# Nanobody variants against a cyclic-phosphate processing Receiver domain-containing protein

Target sequence: MKIYLDDERATPDGWHRAYWPEEVISHLQNGYVTEVSLDHDLGDDVHGTGYDVILWIEEAVALNGFIPPKIHVHSANSSAVAKMLAGVEAIERLAYSGQAFLSENRTDS

Starting nanobody, numbered sequentially along its chain: QLQLVESGGGLVQAGGSMRLSCAASRNISTDFMGWHRQAPGKQRELVAKIFKNGTYYADSVKGRFTISRDNTKNTVYLQMNSLKVEDTAVYYCAAFDVPSAEDYWGQGTQVTVSS

A model of the two together, with the target as the first chain:
């Protein structure tokens, strides 16, 4: 499943529409999400933003060994894009470079 | 670069308590930190880990061990309660530095639990 998180833009062909972060997180927890494309601004920052999805994935990878989907950012908010892309890089480092620390011991040189 | 120095290990009777400390050479408030242990003849195993405000524990230590972090002292702790003989191991502090994608390990501290 490929998920498109946005409150306004037309959903691309082959993507499932989500409006709020908790919808995306619910699908991620079910284990069949291969890609996400995240807007930041969803119409009510108090309810949530696309950054909340990135924060959830980061913690799930670090603490629970969650295998992250491919993550795209499609926001027009340039400062939000910068912080969201930094979060994507952190997820990739935790998932692919820290795996020996998380799941298997480093025992020798 | 990150240096980790463990302290607090030693000999303790079964049912007792002990606290391990891991002093880091820099601020670790955003680092991924953990404790591993290696018993004689066994592979090193994860005991506990902490990332930001979340924690994780191996099933064998849940409810008995607590990992915590004091960012003002750049120190991670492992509080070990209700110790069992099978907790006997060398305990290693570990960190994953997210910006560099590098792992760092302490030299370990021995914990021996006597019956």

All structures and binding effects described here are inferred by computation, not observed in experiments.

## CDR2 and its CDR1 neighbours

What happens when F51Y adds a hydroxyl to an aromatic ring in the binder's CDR2?

The modelled interface improves. Binder Phe51 already rests against Glu58, Glu59, Ala62 and Leu63 on a target helix. Tyr51 keeps those contacts, reaches target Leu94 and forms a hydrogen bond to Glu58. Tyrosine probably suits this site because it offers a ring to the nonpolar surface and a donor to the acidic edge. This variant becomes the reference, the design on which further edits are made.

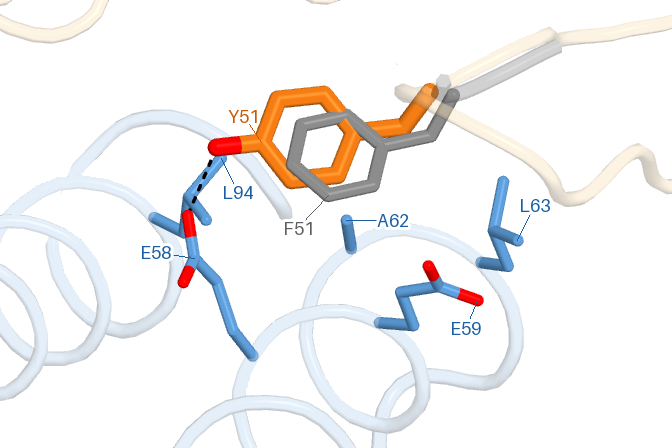
F51Y beside target Glu58, Glu59, Ala62, Leu63 and Leu94, with the old side chain in gray, the new one in orange and target residues in blue. Only one of the repeated predictions is pictured each time, with dashes for its possible hydrogen bonds; only those that persist from model to model count as bonds in the text.

How does G34E, which places an acidic side chain in CDR1, affect the design?

Predicted binding is greatly reduced. Binder Gly34 has no consistent contact with the target, whereas Glu34 meets target Phe101 and the binder shifts. Binder Val98 gains a backbone hydrogen bond to target Arg93, but binder Leu46 and Tyr56 lose their contacts with target Glu104, including a hydrogen bond. A larger, charged group may be hard to accommodate beside the phenyl ring. Gly34 stays.

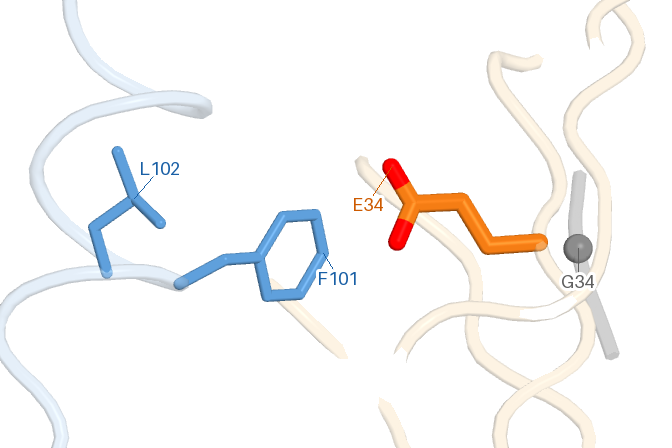
G34E with target Phe101 and Leu102.

What does K49L+Y51K do by moving a positive charge along CDR2?

The variant is predicted to bind far more weakly and is set aside. In the reference, binder Lys49 donates a hydrogen bond to the backbone of target Ala62 and lies against Leu63, while binder Tyr51 bonds to target Glu58. The variant cannot be placed reliably, so its contacts are unknown. Losing the donor at 49, the ring at 51 or both could be responsible.

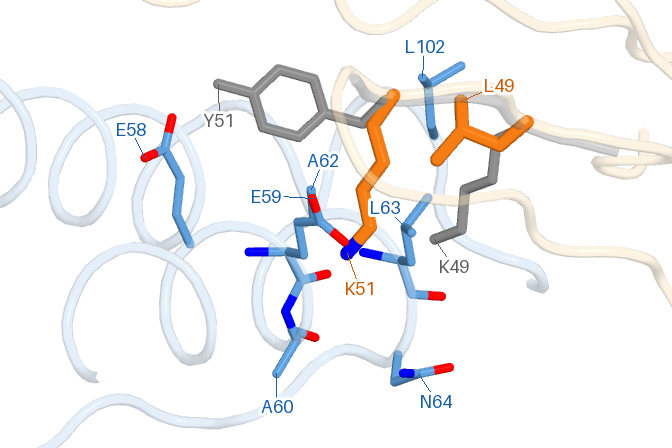
K49L+Y51K overlaid on the reference pose, near target Glu58, Glu59, Ala62, Leu63 and Leu102.

## CDR3 around target Phe101

How does the binder fare with F32Y+F96L, which alters an aromatic residue in both CDR1 and CDR3?

The modelled interface deteriorates, so neither edit is kept. Binder Tyr32 adds a hydrogen bond to the backbone of target Ala62 and trades contact with Leu102 for Phe101. Binder Phe96 spans target Arg93, Leu94, Ser97, Gly98 and Phe101, but Leu96 reaches only Ser97. That lost coverage plausibly outweighs the gains, which include a salt bridge from binder Asp103 to target Arg106, although neither edit is tested alone.

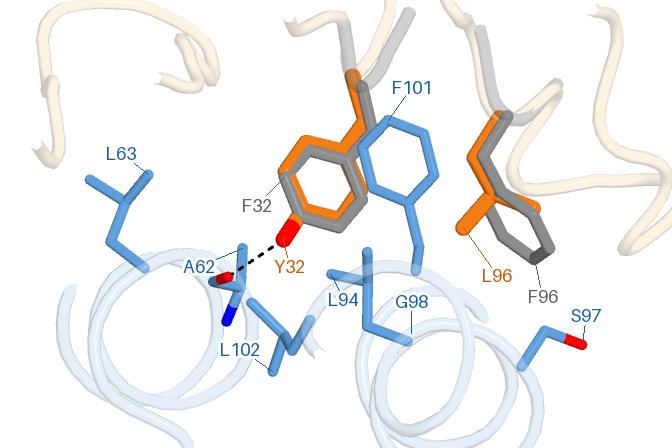
F32Y+F96L among target Ala62, Leu94, Ser97, Gly98, Phe101 and Leu102.

What follows when D103A trims a CDR3 aspartate to alanine?

Predicted binding is improved. Binder residue 103 touches target Phe101 both before and after, so the contacts alone do not explain the gain. One reasonable inference is that a methyl group sits more comfortably against an aromatic ring than a carboxylate, which must shed water to approach it. D103A joins F51Y in the reference.

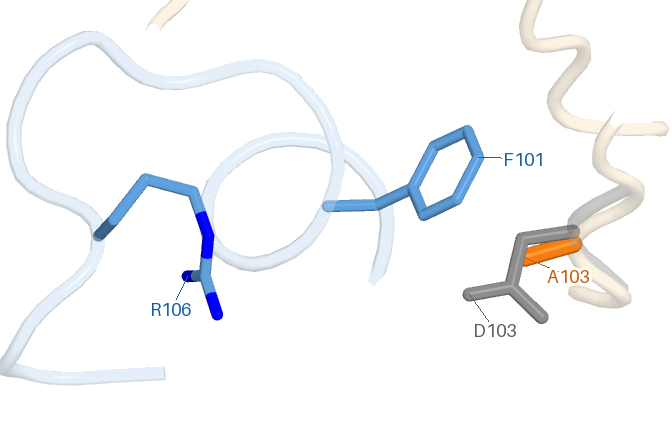
D103A with target Phe101 and Arg106.

## The CDR2 turn

Does T55M, with its longer nonpolar side chain, make a difference?

Predicted binding is essentially unchanged. Binder Thr55 only grazes target Leu63, and Met55 does the same. The extra length finds no new partner, which suggests that this position lies at the margin of the interface. The reference keeps threonine.

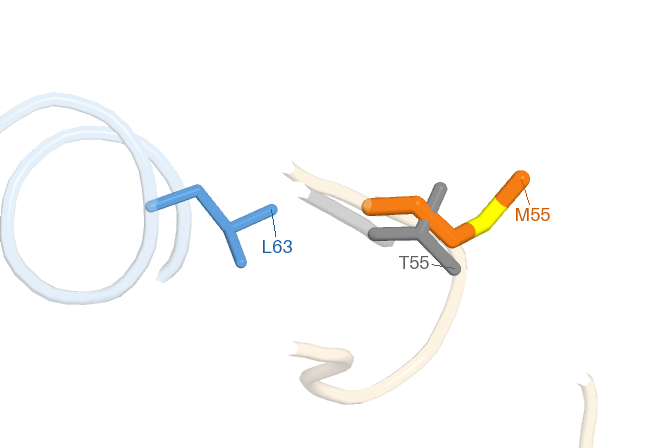
T55M beside target Leu63.

What is the effect of K52P in the same loop?

The modelled interface deteriorates sharply. Binder Lys52 forms a salt bridge with target Glu58, and with proline in its place no dependable bound arrangement emerges. Proline removes the positive charge and also restricts the backbone, so the cost could come from the lost ion pair, an altered loop shape or both. Lys52 is retained.

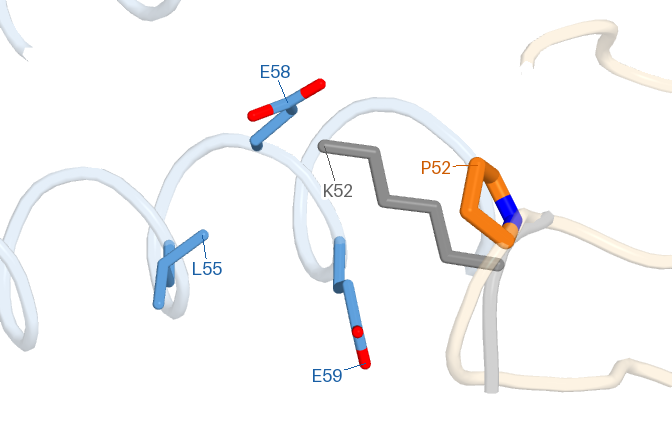
K52P superimposed on the reference pose, with target Leu55, Glu58 and Glu59.

## The patch around target Leu94

How does the design respond when V98W puts an indole ring in CDR3?

It is predicted to bind much more weakly. Binder Val98 sits against target Ala90 and Leu94. Trp98 keeps both and adds Arg93, but its neighbours give up contacts: binder Phe96 leaves target Leu94, and binder Pro99 loses a backbone hydrogen bond to target Arg93. The bulky ring appears to disturb how the rest of the loop settles on the helix. The edit is dropped.

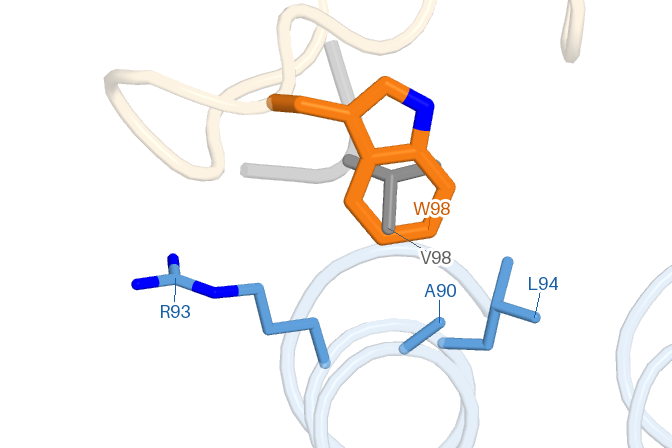
V98W against target Ala90, Arg93 and Leu94.

What comes of F32W+V98Q, pairing a larger CDR1 ring with a polar CDR3 side chain?

Predicted binding is severely reduced, and the reference stands. Binder Phe32 normally contacts target Ala62, Leu94 and Leu102, while binder Val98 covers target Ala90 and Leu94. All these partners are nonpolar. The variant yields no trustworthy complex, so crowding by tryptophan and a poor match for glutamine's amide remain possibilities that cannot be separated.

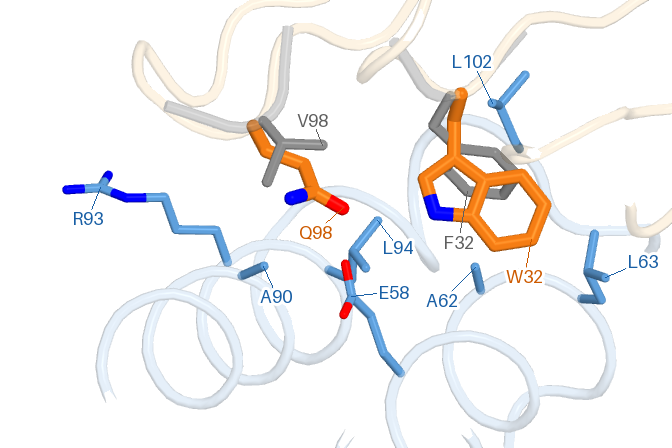
F32W+V98Q placed on the reference pose, near target Ala62, Ala90, Arg93, Leu94 and Leu102.

## CDR2 beside target Glu58 and Glu59

What happens when I50Y+Y51R replaces two adjacent CDR2 residues?

The modelled interface deteriorates greatly. In the reference, binder Ile50 only brushes target Leu63, while binder Tyr51 bonds to target Glu58 and contacts Ala62, Leu63 and Leu94. The variant adopts a different pose in which neither new residue holds a lasting contact. Arginine might look like a partner for the target's glutamates, but no such pairing appears. Both edits are discarded.

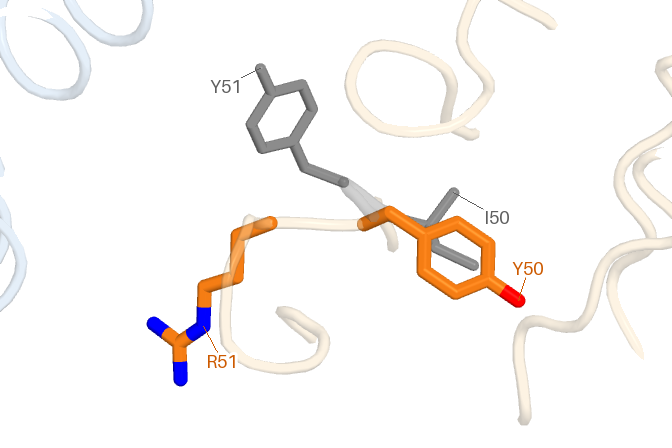
I50Y+Y51R, with the reference binder overlaid on the variant's pose.

How does G54N, which gives a loop glycine an amide side chain, turn out?

This variant is predicted to bind far more weakly. Binder Gly54 lies just within reach of target Glu59 and Leu63, whereas Asn54 rests on Glu59 and hydrogen-bonds to it. Elsewhere, binder His36 and Lys49 switch contacts from target Leu102 to Phe101, and binder Leu46 loses target Ser103. The local contacts do not explain so large a decline, though the turn may depend on glycine's flexibility. Gly54 remains.

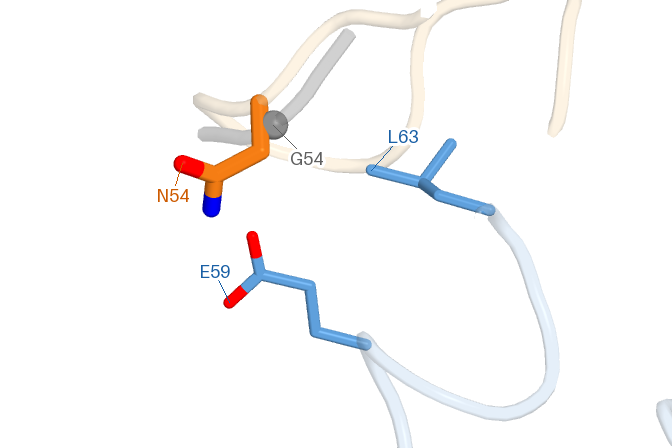
G54N with target Glu59 and Leu63.

## The CDR loops across the target helices

What results from F32I+V98F, which removes a ring from CDR1 and adds one to CDR3?

Predicted binding is reduced, and the pair is not carried forward. Binder Ile32 keeps target Ala62 and Leu94 but loses Leu102. Binder Phe98 retains valine's partners, adds target Arg93 and makes a backbone hydrogen bond to Ser97. Although CDR2 also gains hydrogen bonds, binder His36 and Leu46 lose their hold on target Leu102, Ser103 and Glu104. The net loss cannot be assigned to either edit.

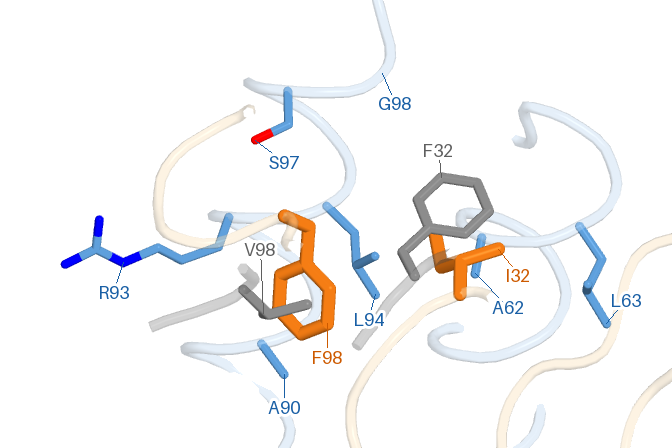
F32I+V98F among target Ala62, Ala90, Arg93, Leu94 and Ser97.

What does G54V+A94T do by placing branched side chains at two small binder positions?

The modelled interface deteriorates markedly, leaving the reference as it is. Binder Gly54 skims target Glu59 and Leu63, and binder Ala94 lies against target Phe101. The variant's placement is too uncertain to describe new contacts. Together with G54N, the result is consistent with a need for glycine at 54, but threonine could also crowd the target's ring.

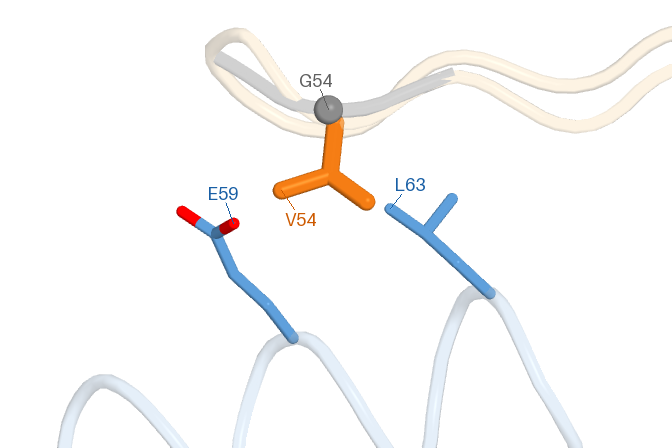
G54V mapped onto the reference pose, beside target Glu59 and Leu63.

How does CDR2 fare with two phenylalanines, in Y51F+N53F?

Predicted binding is much reduced, and neither edit is adopted. Binder residue 51 gives up the hydroxyl that bonds to target Glu58, while binder Asn53, in marginal contact with target Glu59, becomes large and nonpolar. No reliable pose is found. The earlier F51Y result suggests that the reversal contributes, but the starting design does form an interface with Phe51, so Phe53 may add a cost of its own.

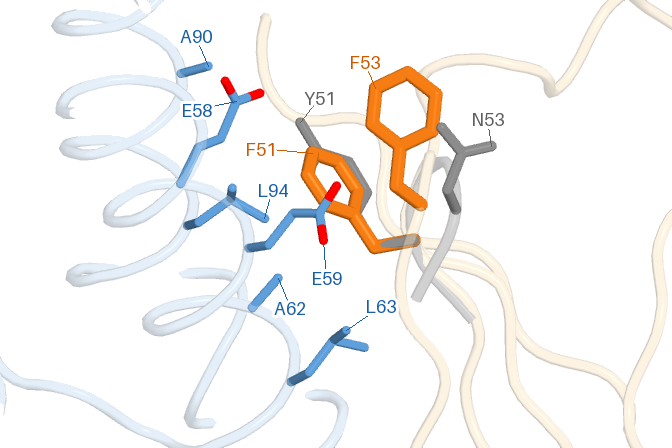
Y51F+N53F overlaid on the reference pose, near target Glu58, Glu59, Ala62, Leu63 and Leu94.

What is the outcome of F32I+K49M, which puts nonpolar chains at both positions?

The variant is predicted to bind more weakly and is not kept. Binder Ile32 holds target Ala62 and Leu94 while exchanging Leu102 for Phe101. Binder Met49 contacts target Leu63, Phe101 and Leu102, but cannot reproduce lysine's hydrogen bonds to the backbones of Ala62 and Leu102. Those bonds may matter. However, both variants containing F32I also lose contacts made by binder His36 and Leu46, so isoleucine could share responsibility.

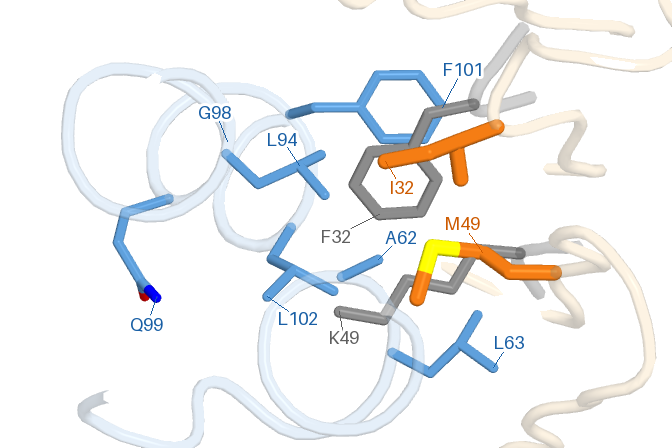
F32I+K49M with target Ala62, Leu63, Leu94, Phe101 and Leu102.

What happens with F32L+F96Y, placing leucine in CDR1 and tyrosine in CDR3?

The variant is predicted to bind more tightly. The pose shifts, and binder Leu32 retains only target Leu94 among phenylalanine's former partners. Binder Tyr96 keeps broad contact with target Arg93, Leu94, Ser97 and Phe101, exchanges Gly98 for Ala100, and donates a hydrogen bond to the Arg93 backbone. Binder Val98 now touches target Arg93, and binder Ala103 reaches target Ala100.

A closer CDR3 fit seems to compensate for lost framework contacts with target Leu102, Ser103 and Glu104, though neither edit can be credited alone. Both enter the reference.

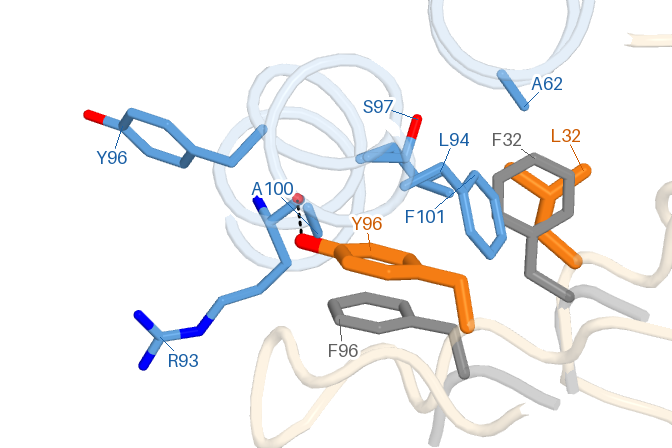
F32L+F96Y among target Ala62, Arg93, Leu94, Ser97, Ala100 and Phe101.

How does N53R+A103D, adding a positive charge to CDR2 and a negative one to CDR3, compare?

The modelled interface deteriorates. Binder Asn53 lightly touches target Glu59, whereas Arg53 finds no stable partner. Binder Ala103 lies against target Ala100 and Phe101, but Asp103 only grazes Ala100. Binder Tyr96 also loses target Ala100, and binder Trp105 loses target Phe101. This agrees with the earlier preference for alanine at 103, although arginine may contribute. The reference is retained.

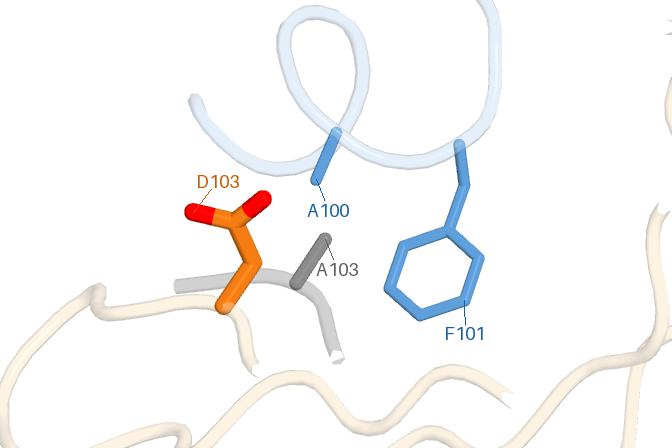
A103D beside target Ala100 and Phe101.

## The interface as a whole

The best design in the series carries F32L+F51Y+F96Y+D103A and is predicted to bind far more tightly than the starting nanobody, with a confidently modelled interface.

Its sequence: QLQLVESGGGLVQAGGSMRLSCAASRNISTDLMGWHRQAPGKQRELVAKIYKNGTYYADSVKGRFTISRDNTKNTVYLQMNSLKVEDTAVYYCAAYDVPSAEAYWGQGTQVTVSS

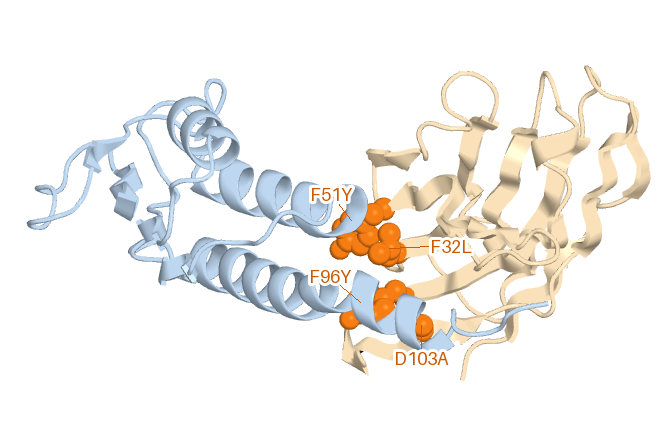
The whole final complex, with the target in pale blue, the binder in pale orange and side chains that differ from the start as orange spheres.

On the target helix running through Glu58, Ala62 and Leu63, the predictions favor a CDR2 that combines packing with specific polar bonds. Binder Tyr51 supplies a ring and a hydroxyl for target Glu58, and binder Lys52 pairs with the same glutamate. Binder Lys49 bonds to the backbone of target Ala62 and joins binder Tyr56 against target Leu63. Glycine is preferred at binder position 54, while position 55 accepts threonine or methionine.

From target Ala90 to Phe101, they favor a largely nonpolar binder surface: an aromatic ring at 96, compact valine at 98, and Ala94, Ala103 and Trp105 around the target's Phe101. Binder Tyr96 and Leu32 are supported as a pair.

The predictions argue against acidic residues at binder positions 34 and 103, proline at 52 and bulky rings at 98. With less certainty, because the edits come in pairs, they also disfavor removing Lys49 or the rings at 51 and 96. An added contact or hydrogen bond is expected to help only when the surrounding interface still fits.